# Reshaping a nanobody against a bacterial solute-binding protein

The starting design is a 121-residue nanobody that sits across helices and strands of a family 3 solute-binding protein from Rhizobiaceae. Nothing here has been tested at the bench: every structure and every change in binding is a model's prediction.

Target: MKTLLLTLCLSLAPLSAPLAETLHFVTEEYAPFNYSKDGRITGIAVEQVEAIAKAVGIDYTIEIMPWARAFAMAENQPMNCVFTTGYNRDRADRFAWVNPLLKDEMVLLKRKDGSKGPASTREALAMKVGSQRGDFAVEALEELGFKDIDLATDIDISVRKLLSGRIDLMPTSIKTYENLVNQGQPVEKAMLMAGQIYGLACHKDTPPDLIERLQAALDQLIVSGEQDRIFTAYGLPPNTRTADGGAKK

Starting nanobody: QVQLVESGGGLVQAGGSLRLSCAASGFTLSNSFAHWYRQAPGKEREWVAAISGRSGVTHYADSVKGRFTISRDNAKNTVYLQMNSLKPEDTAVYYCNVEPQSHSGWFFEYWGQGTQVTVSA

The two are predicted to dock like this:
Amino acid sequence: MKTLLLTLCLSLAPLSAPLAETLHFVTEEYAPFNYSKDGRITGIAVEQVEAIAKAVGIDYTIEIMPWARAFAMAENQPMNCVFTTGYNRDRADRFAWVNPLLKDEMVLLKRKDGSKGPASTREALAMKVGSQRGDFAVEALEELGFKDIDLATDIDISVRKLLSGRIDLMPTSIKTYENLVNQGQPVEKAMLMAGQIYGLACHKDTPPDLIERLQAALDQLIVSGEQDRIFTAYGLPPNTRTADGGAKK
Amino acid sequence: QVQLVESGGGLVQAGGSLRLSCAASGFTLSNSFAHWYRQAPGKEREWVAAISGRSGVTHYADSVKGRFTISRDNAKNTVYLQMNSLKPEDTAVYYCNVEPQSHSGWFFEYWGQGTQVTVSA
Repeated sequence: MKTLLLTLCLSLAPLSAPLAETLHFVTEEYAPFNYSKDGRITGIAVEQVEAIAKAVGIDYTIEIMPWARAFAMAENQPMNCVFTTGYNRDRADRFAWVNPLLKDEMVLLKRKDGSKGPASTREALAMKVGSQRGDFAVEALEELGFKDIDLATDIDISVRKLLSGRIDLMPTSIKTYENLVNQGQPVEKAMLMAGQIYGLACHKDTPPDLIERLQAALDQLIVSGEQDRIFTAYGLPPNTRTADGGAKK
Repeated sequence: QVQLVESGGGLVQAGGSLRLSCAASGFTLSNSFAHWYRQAPGKEREWVAAISGRSGVTHYADSVKGRFTISRDNAKNTVYLQMNSLKPEDTAVYYCNVEPQSHSGWFFEYWGQGTQVTVSA
């Protein structure tokens, strides 16, 4: 009697638990955005990067190193992201981006003469604008829709034109505006004009679904007002104008 | 010819509905952050609703949650505010604010001229 035991080997092939994919975040020392304090890496950008990674549920590391090395790692090594990275046309296709972690703002200035500034973009575009030849803000003015920009040789000439009424508006950084006010120049901010964005630049082969989830998490930080709360906790102005930030002055 | 124009305001009885539109021309709204603000007479401009750029995440002021819905139609280059169960306290000029991002790395901020909403008791 031959008893044929067909042993059905259910090969429980171990479902190889996929090794938990780890995102490696890298950056430079740059307080208050990313820095080492008391043996911990912290800062405005670090808090956002940690918040979005946790919201997505991905394992991650954060490391501070010289910028050139951080940038090269994110460009050349899968699953590496350099953060607090300026976004521009030359870099747009070199990385998979999550934006914005922060903005560097430019404003349009007007004379401080008791008049109200433009209430809308259409009103601003009907006003005379001036800048300087070769100034970086000229590209931003043109993209905003200004035409026939009054180009002066230097900023002092543009300021004199503003104060004399030859131009109604001129762009400047917040730092330059503050310096003009400290010099006693009768100028004030008319409106936010534009800004440069800085973000998370991931290796271009980072899974697109992971990038989209990180972006959705960042978008939630922004629209809920949590991003602005992080900035104000470090004593800085809000990064955006969100629900919790409102129309703050 | 860059402009941002609100429409759809008017006079409505309490409990009624209005749909505000914010139409962009001279630039593209796709992947933009958009907001609605309102300003009642004698008050500061207050934020009402937001829709994020790429992912379309929305957020609302507590005073309008459950009654107002922000949306975006990129094909029509337009942002909407659907306002339901309107109250006299919703009476204000409503402003659209849009922050598009460009490939050059600049973001911009555009404001409309506003549309009046009046809710009668």

Residues are numbered sequentially along each chain, without an antibody numbering scheme. The nanobody's CDR1 and CDR2 loops rest on the target helix running from Gln215 to Ser224. CDR3 lies along the target strand around Gly195, and its Trp106 and Phe108 reach the helical surface around the target's Ala140.

Each mutant is compared with the working design, the best one so far. Substitutions are always in the nanobody.

## 1. Ser104Asn + Gly105Asp

By the model, this mutant is about as likely to bind as the start. In CDR3, Ser104 hydrogen-bonds to the target's Glu143, and Gly105 pairs backbones with the target's Ile197. Asn104 only grazes the target's Arg89, and Asp105 has no stable partner. The nanobody shifts and finds other contacts, which may offset the losses. The starting design stays.

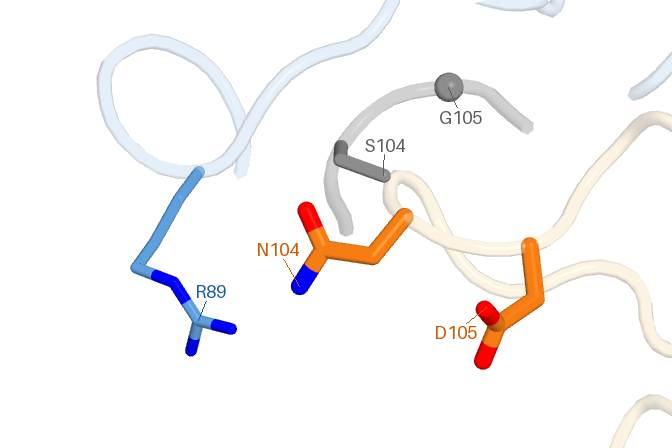
Ser104Asn + Gly105Asp near the target's Arg89, with the old binder overlaid on the new pose, old side chains gray, new ones orange and target residues blue. Only one of the repeated predictions is pictured each time, with dashes for its possible hydrogen bonds; a bond that most other predictions lack is treated as absent in the text.

## 2. Phe33Tyr + Gln101Ile

The model finds this mutant more likely to bind. In CDR1, Phe33 packs against the target's Ile222 and Val223. Tyrosine keeps that packing, extends it to the target's Pro100 and adds a hydrogen bond to its Asp219. Ile101 in CDR3 only brushes the target's Ile197, where glutamine rested. The new hydroxyl is the more obvious explanation, though the substitutions are not separated. Both enter the working design.

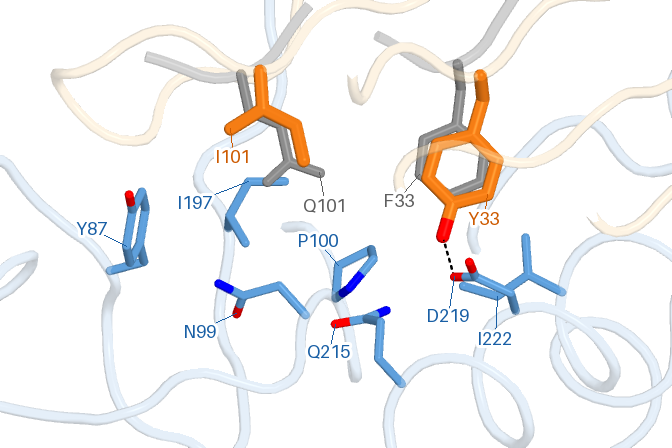
Phe33Tyr + Gln101Ile, with the target's Pro100, Ile197, Asp219 and Ile222.

## 3. Val57Ala + Phe108Ile

Binding becomes far less likely, by the model. Val57 in CDR2 lies against the target's Asp219 and Gln220, while Phe108 in CDR3 covers its Glu143, Leu144 and Ala194. Both replacements are smaller, so lost packing is plausible, but the model cannot place the mutant reliably enough to show new contacts. Neither is kept.

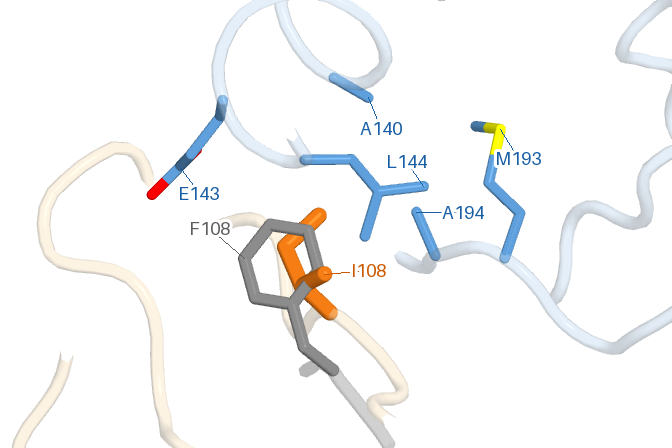
Phe108Ile beside the target's Glu143, Leu144 and Ala194.

## 4. Tyr33Asp

Aspartate here leaves the nanobody less likely to bind, by the model. Tyrosine's packing on the target helix and its hydrogen bond disappear, and Asp33 makes no lasting contact. A short, negative side chain probably suits neither the target's greasy Ile222 and Val223 nor its acidic Asp219. Tyr33 stays.

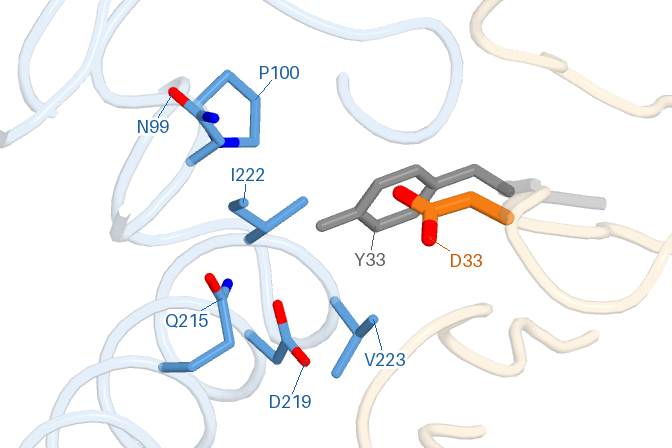
Tyr33Asp facing the target's Asp219, Ile222 and Val223.

## 5. Glu109Val

The model rates this mutant more likely to bind. Glu109 in CDR3 forms a salt bridge with the target's Arg241. Valine gives that up, packs against the target's Leu192 and Met193, and makes a backbone hydrogen bond with Met193. Valine favors an extended backbone, so it may help CDR3 lie along this strand, even though the nanobody's Gly105 loses its own backbone pairing. Val109 is carried forward.

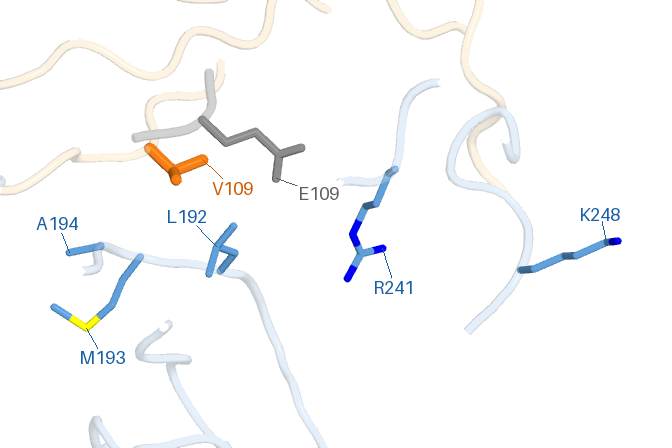
Glu109Val with the target's Leu192, Met193 and Arg241.

## 6. Tyr33Trp + Ile101Pro

This pair is much less likely to bind, by the model. Trp33 still covers the target's Ile222 and Val223 but lacks tyrosine's hydrogen bond to Asp219. Pro101 loses isoleucine's contact with the target's Ile197, and the nanobody's Arg54 lets go of the target's Trp97 and Gln215. The bulkier ring, the restricted proline backbone or both could be responsible. The working design is unchanged.

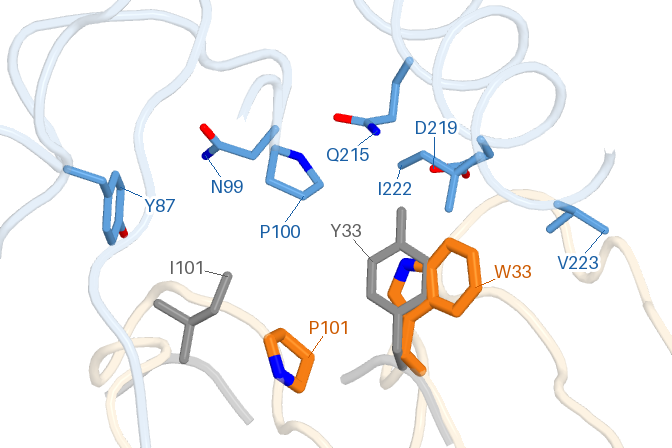
Tyr33Trp + Ile101Pro among the target's Tyr87, Asp219, Ile222 and Val223.

## 7. Glu99Pro + Phe107Tyr

The modelled likelihood of binding falls sharply. Proline removes the salt bridge between CDR3's Glu99 and the target's Lys103. Tyr107 keeps phenylalanine's backbone bond to the target's Gly195 but no longer packs on its Lys103 or Ala194. The pose shifts, and contacts with the Asp219 helix are lost. Proline may distort the base of the loop, though the added hydroxyl could also be at fault. Both are dropped.

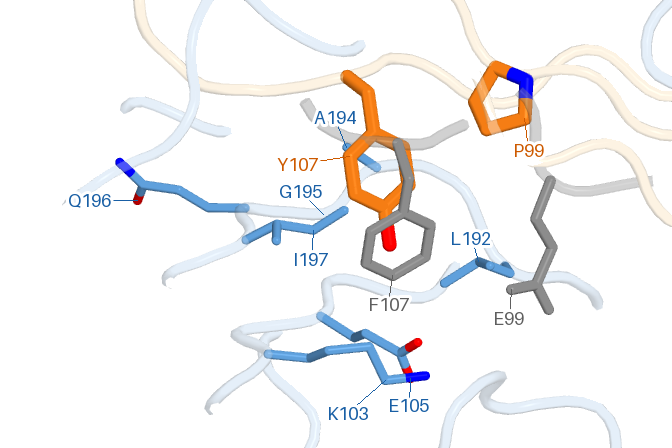
Glu99Pro + Phe107Tyr near the target's Lys103, Ala194, Gly195 and Ile197.

## 8. Tyr33Ser + Ser55Asp

By the model, the mutant is less likely to bind. Tyr33 and CDR2's Ser55 both hydrogen-bond to the target's Asp219. Neither replacement holds a contact, and the nanobody moves. Serine is probably too short to stand in for tyrosine, while Asp55 would set one negative charge against another. The working design stands.

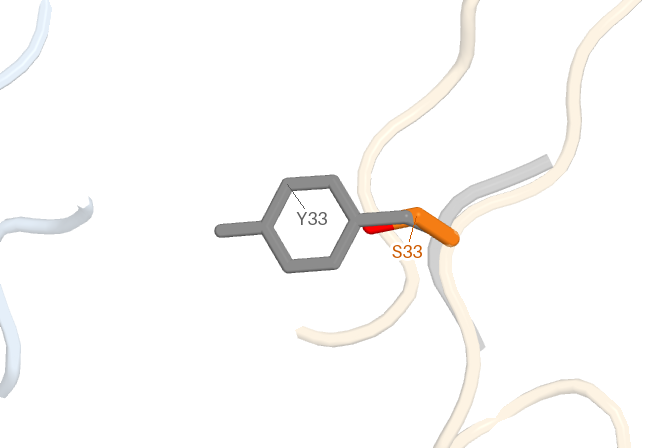
Tyr33Ser, with the old binder overlaid on the new pose and no target residue near enough to draw.

## 9. Val57Thr + Phe107Leu

The model judges this combination less likely to bind. Thr57 still meets the target's Gln220 but trades Asp219 for Val223. Leu107 retains the backbone bond to the target's Gly195, yet loses phenylalanine's packing along Ala194 to Gln196. A flat ring may cover that strand better, although the threonine could contribute to the decline. Neither is adopted.

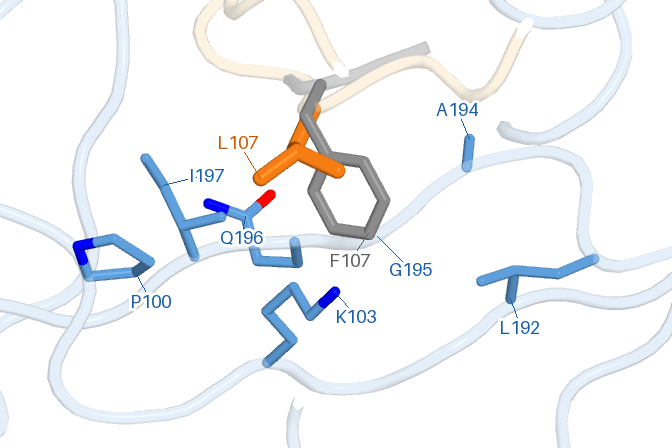
Phe107Leu beside the target's Lys103 and the strand from Leu192 to Ile197.

## 10. Ser52Ala + Phe108Leu

Binding is more likely with this pair, by the model. Ala52 in CDR2 still rests on the target's Asp219, without serine's hydrogen bond. Leu108 keeps phenylalanine's contacts with the target's Glu143 and Leu144 but leaves Ala140 and Ala194.

The visible gains lie elsewhere in CDR3, where Ser104 bonds to the target's Glu143 and Trp106 to its Glu139. Leucine may let the loop settle differently, but neither substitution can be credited alone. Both join the working design.

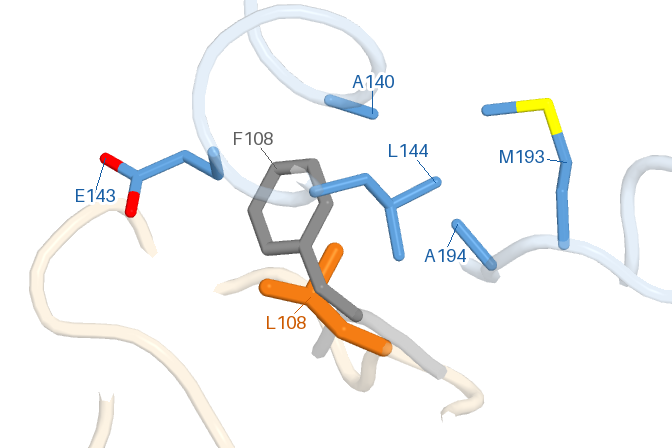
Phe108Leu with the target's Ala140, Glu143, Leu144 and Ala194.

## 11. Phe107Trp

The model sees essentially no change in the likelihood of binding. Tryptophan reproduces phenylalanine's backbone bond to the target's Gly195 and its packing from Lys103 across to Ile197. There seems to be room for a larger ring, but it finds no new partner. Phe107 remains.

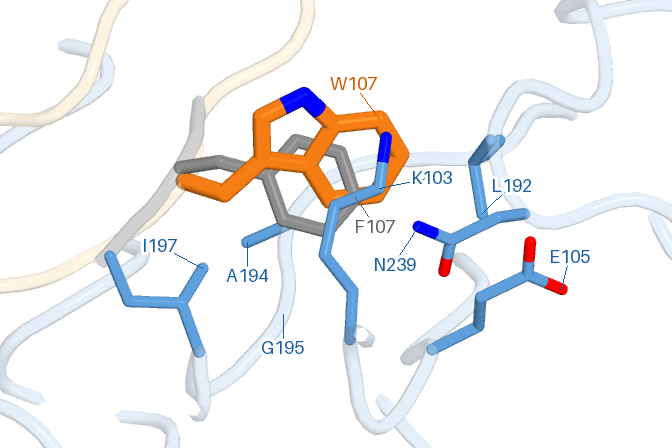
Phe107Trp against the target's Lys103, Leu192, Gly195 and Ile197.

## 12. His35Glu + Tyr110Lys

This mutant is less likely to bind, by the model. His35 in CDR1 hydrogen-bonds to the target's Arg241, but glutamate makes no stable contact despite its complementary charge. Tyr110 in CDR3 packs on the target's Thr121 and Leu144 and bonds to the backbone of its Glu143. Lysine instead lies against the target's Ser120 and Met191, with a backbone bond to Thr121. Losing either ring's contacts could explain the result, and both substitutions are discarded.

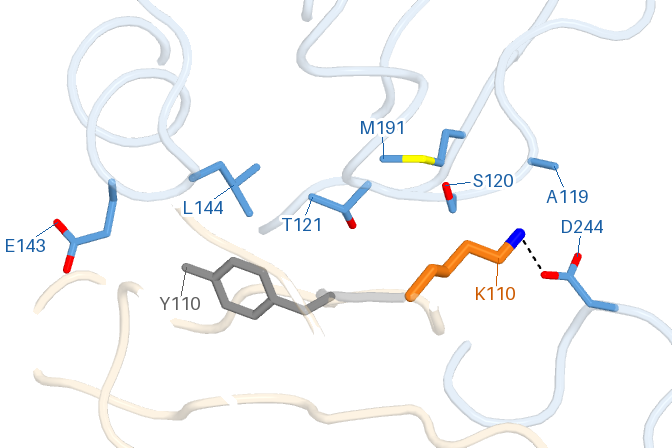
Tyr110Lys among the target's Ser120, Thr121, Leu144 and Met191.

## 13. Tyr33Phe + Ser104Pro

By the model, binding is far less likely. Phe33 preserves most of tyrosine's packing but cannot hydrogen-bond to the target's Asp219. Pro104 rests on the target's Arg89 in place of serine's bond to Glu143, and the nanobody's Trp106 loses the target's Glu139.

The start has Phe33, and the first mutant gives up the Ser104 bond without evident cost. Proline's constraint on the loop is therefore a plausible part of so large a drop. The working design is retained.

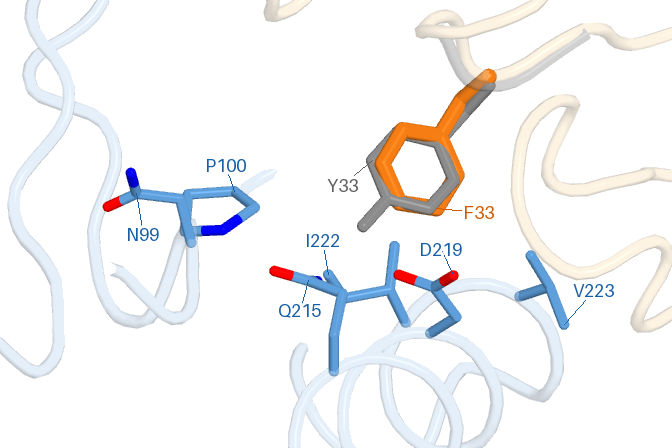
Tyr33Phe beside the target's Pro100, Asp219, Ile222 and Val223.

## 14. Glu99Asn

The mutant and the working design are about equally likely to bind, by the model. Glu99 now only skims the target's Lys103 and Arg241, and asparagine has no consistent contact. With the earlier salt bridge already gone, there is apparently little to lose. Glu99 stays.

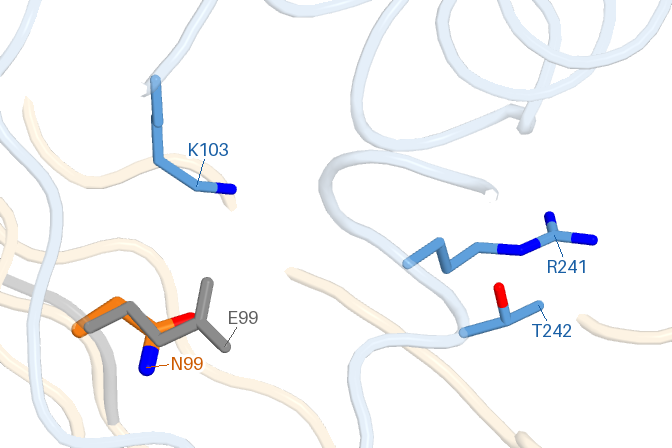
Glu99Asn near the target's Lys103, Arg241 and Thr242.

## The final design

The best design is mutant 10, which carries Phe33Tyr + Ser52Ala + Gln101Ile + Phe108Leu + Glu109Val. The model places it confidently and finds it far more likely to bind than the start.

Final nanobody: QVQLVESGGGLVQAGGSLRLSCAASGFTLSNSYAHWYRQAPGKEREWVAAIAGRSGVTHYADSVKGRFTISRDNAKNTVYLQMNSLKPEDTAVYYCNVEPISHSGWFLVYWGQGTQVTVSA

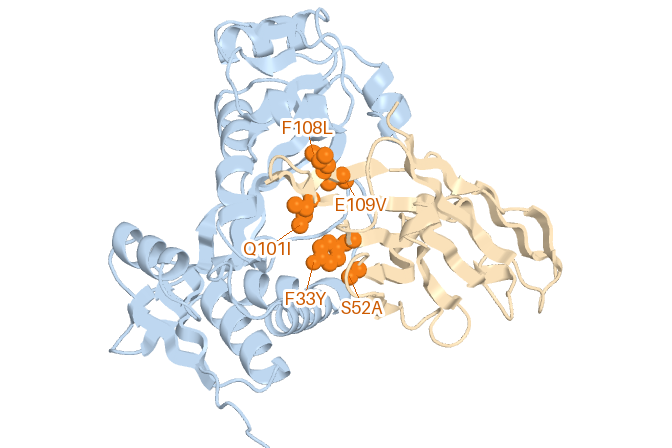
The final complex, with the target pale blue, the nanobody pale orange and the side chains that differ from the start as orange spheres.

## What this target wants

At the target's Asp219 helix, the predictions favor tyrosine at nanobody position 33, with a ring to cover Ile222 and Val223 and a hydroxyl for Asp219. Ser55 adds hydrogen bonding, while Ala52 and Val57 supply compact packing.

Along the target's strand, they favor backbone pairing backed by hydrophobic side chains: phenylalanine or tryptophan at 107, and valine over glutamate at 109. The nanobody's Trp106, Leu108 and Tyr110 cover the target's helical surface from Phe136 to Leu144, though Trp106 is never varied.

The predictions argue against acidic residues facing the target's Asp219 and against removing the ring at 33. Proline at 99, 101 or 104 also looks risky, although each comes with a second substitution. Opposite charges alone are a poor guide: the final design does without both starting salt bridges, and its predicted interface relies on packing and well-placed hydrogen bonds.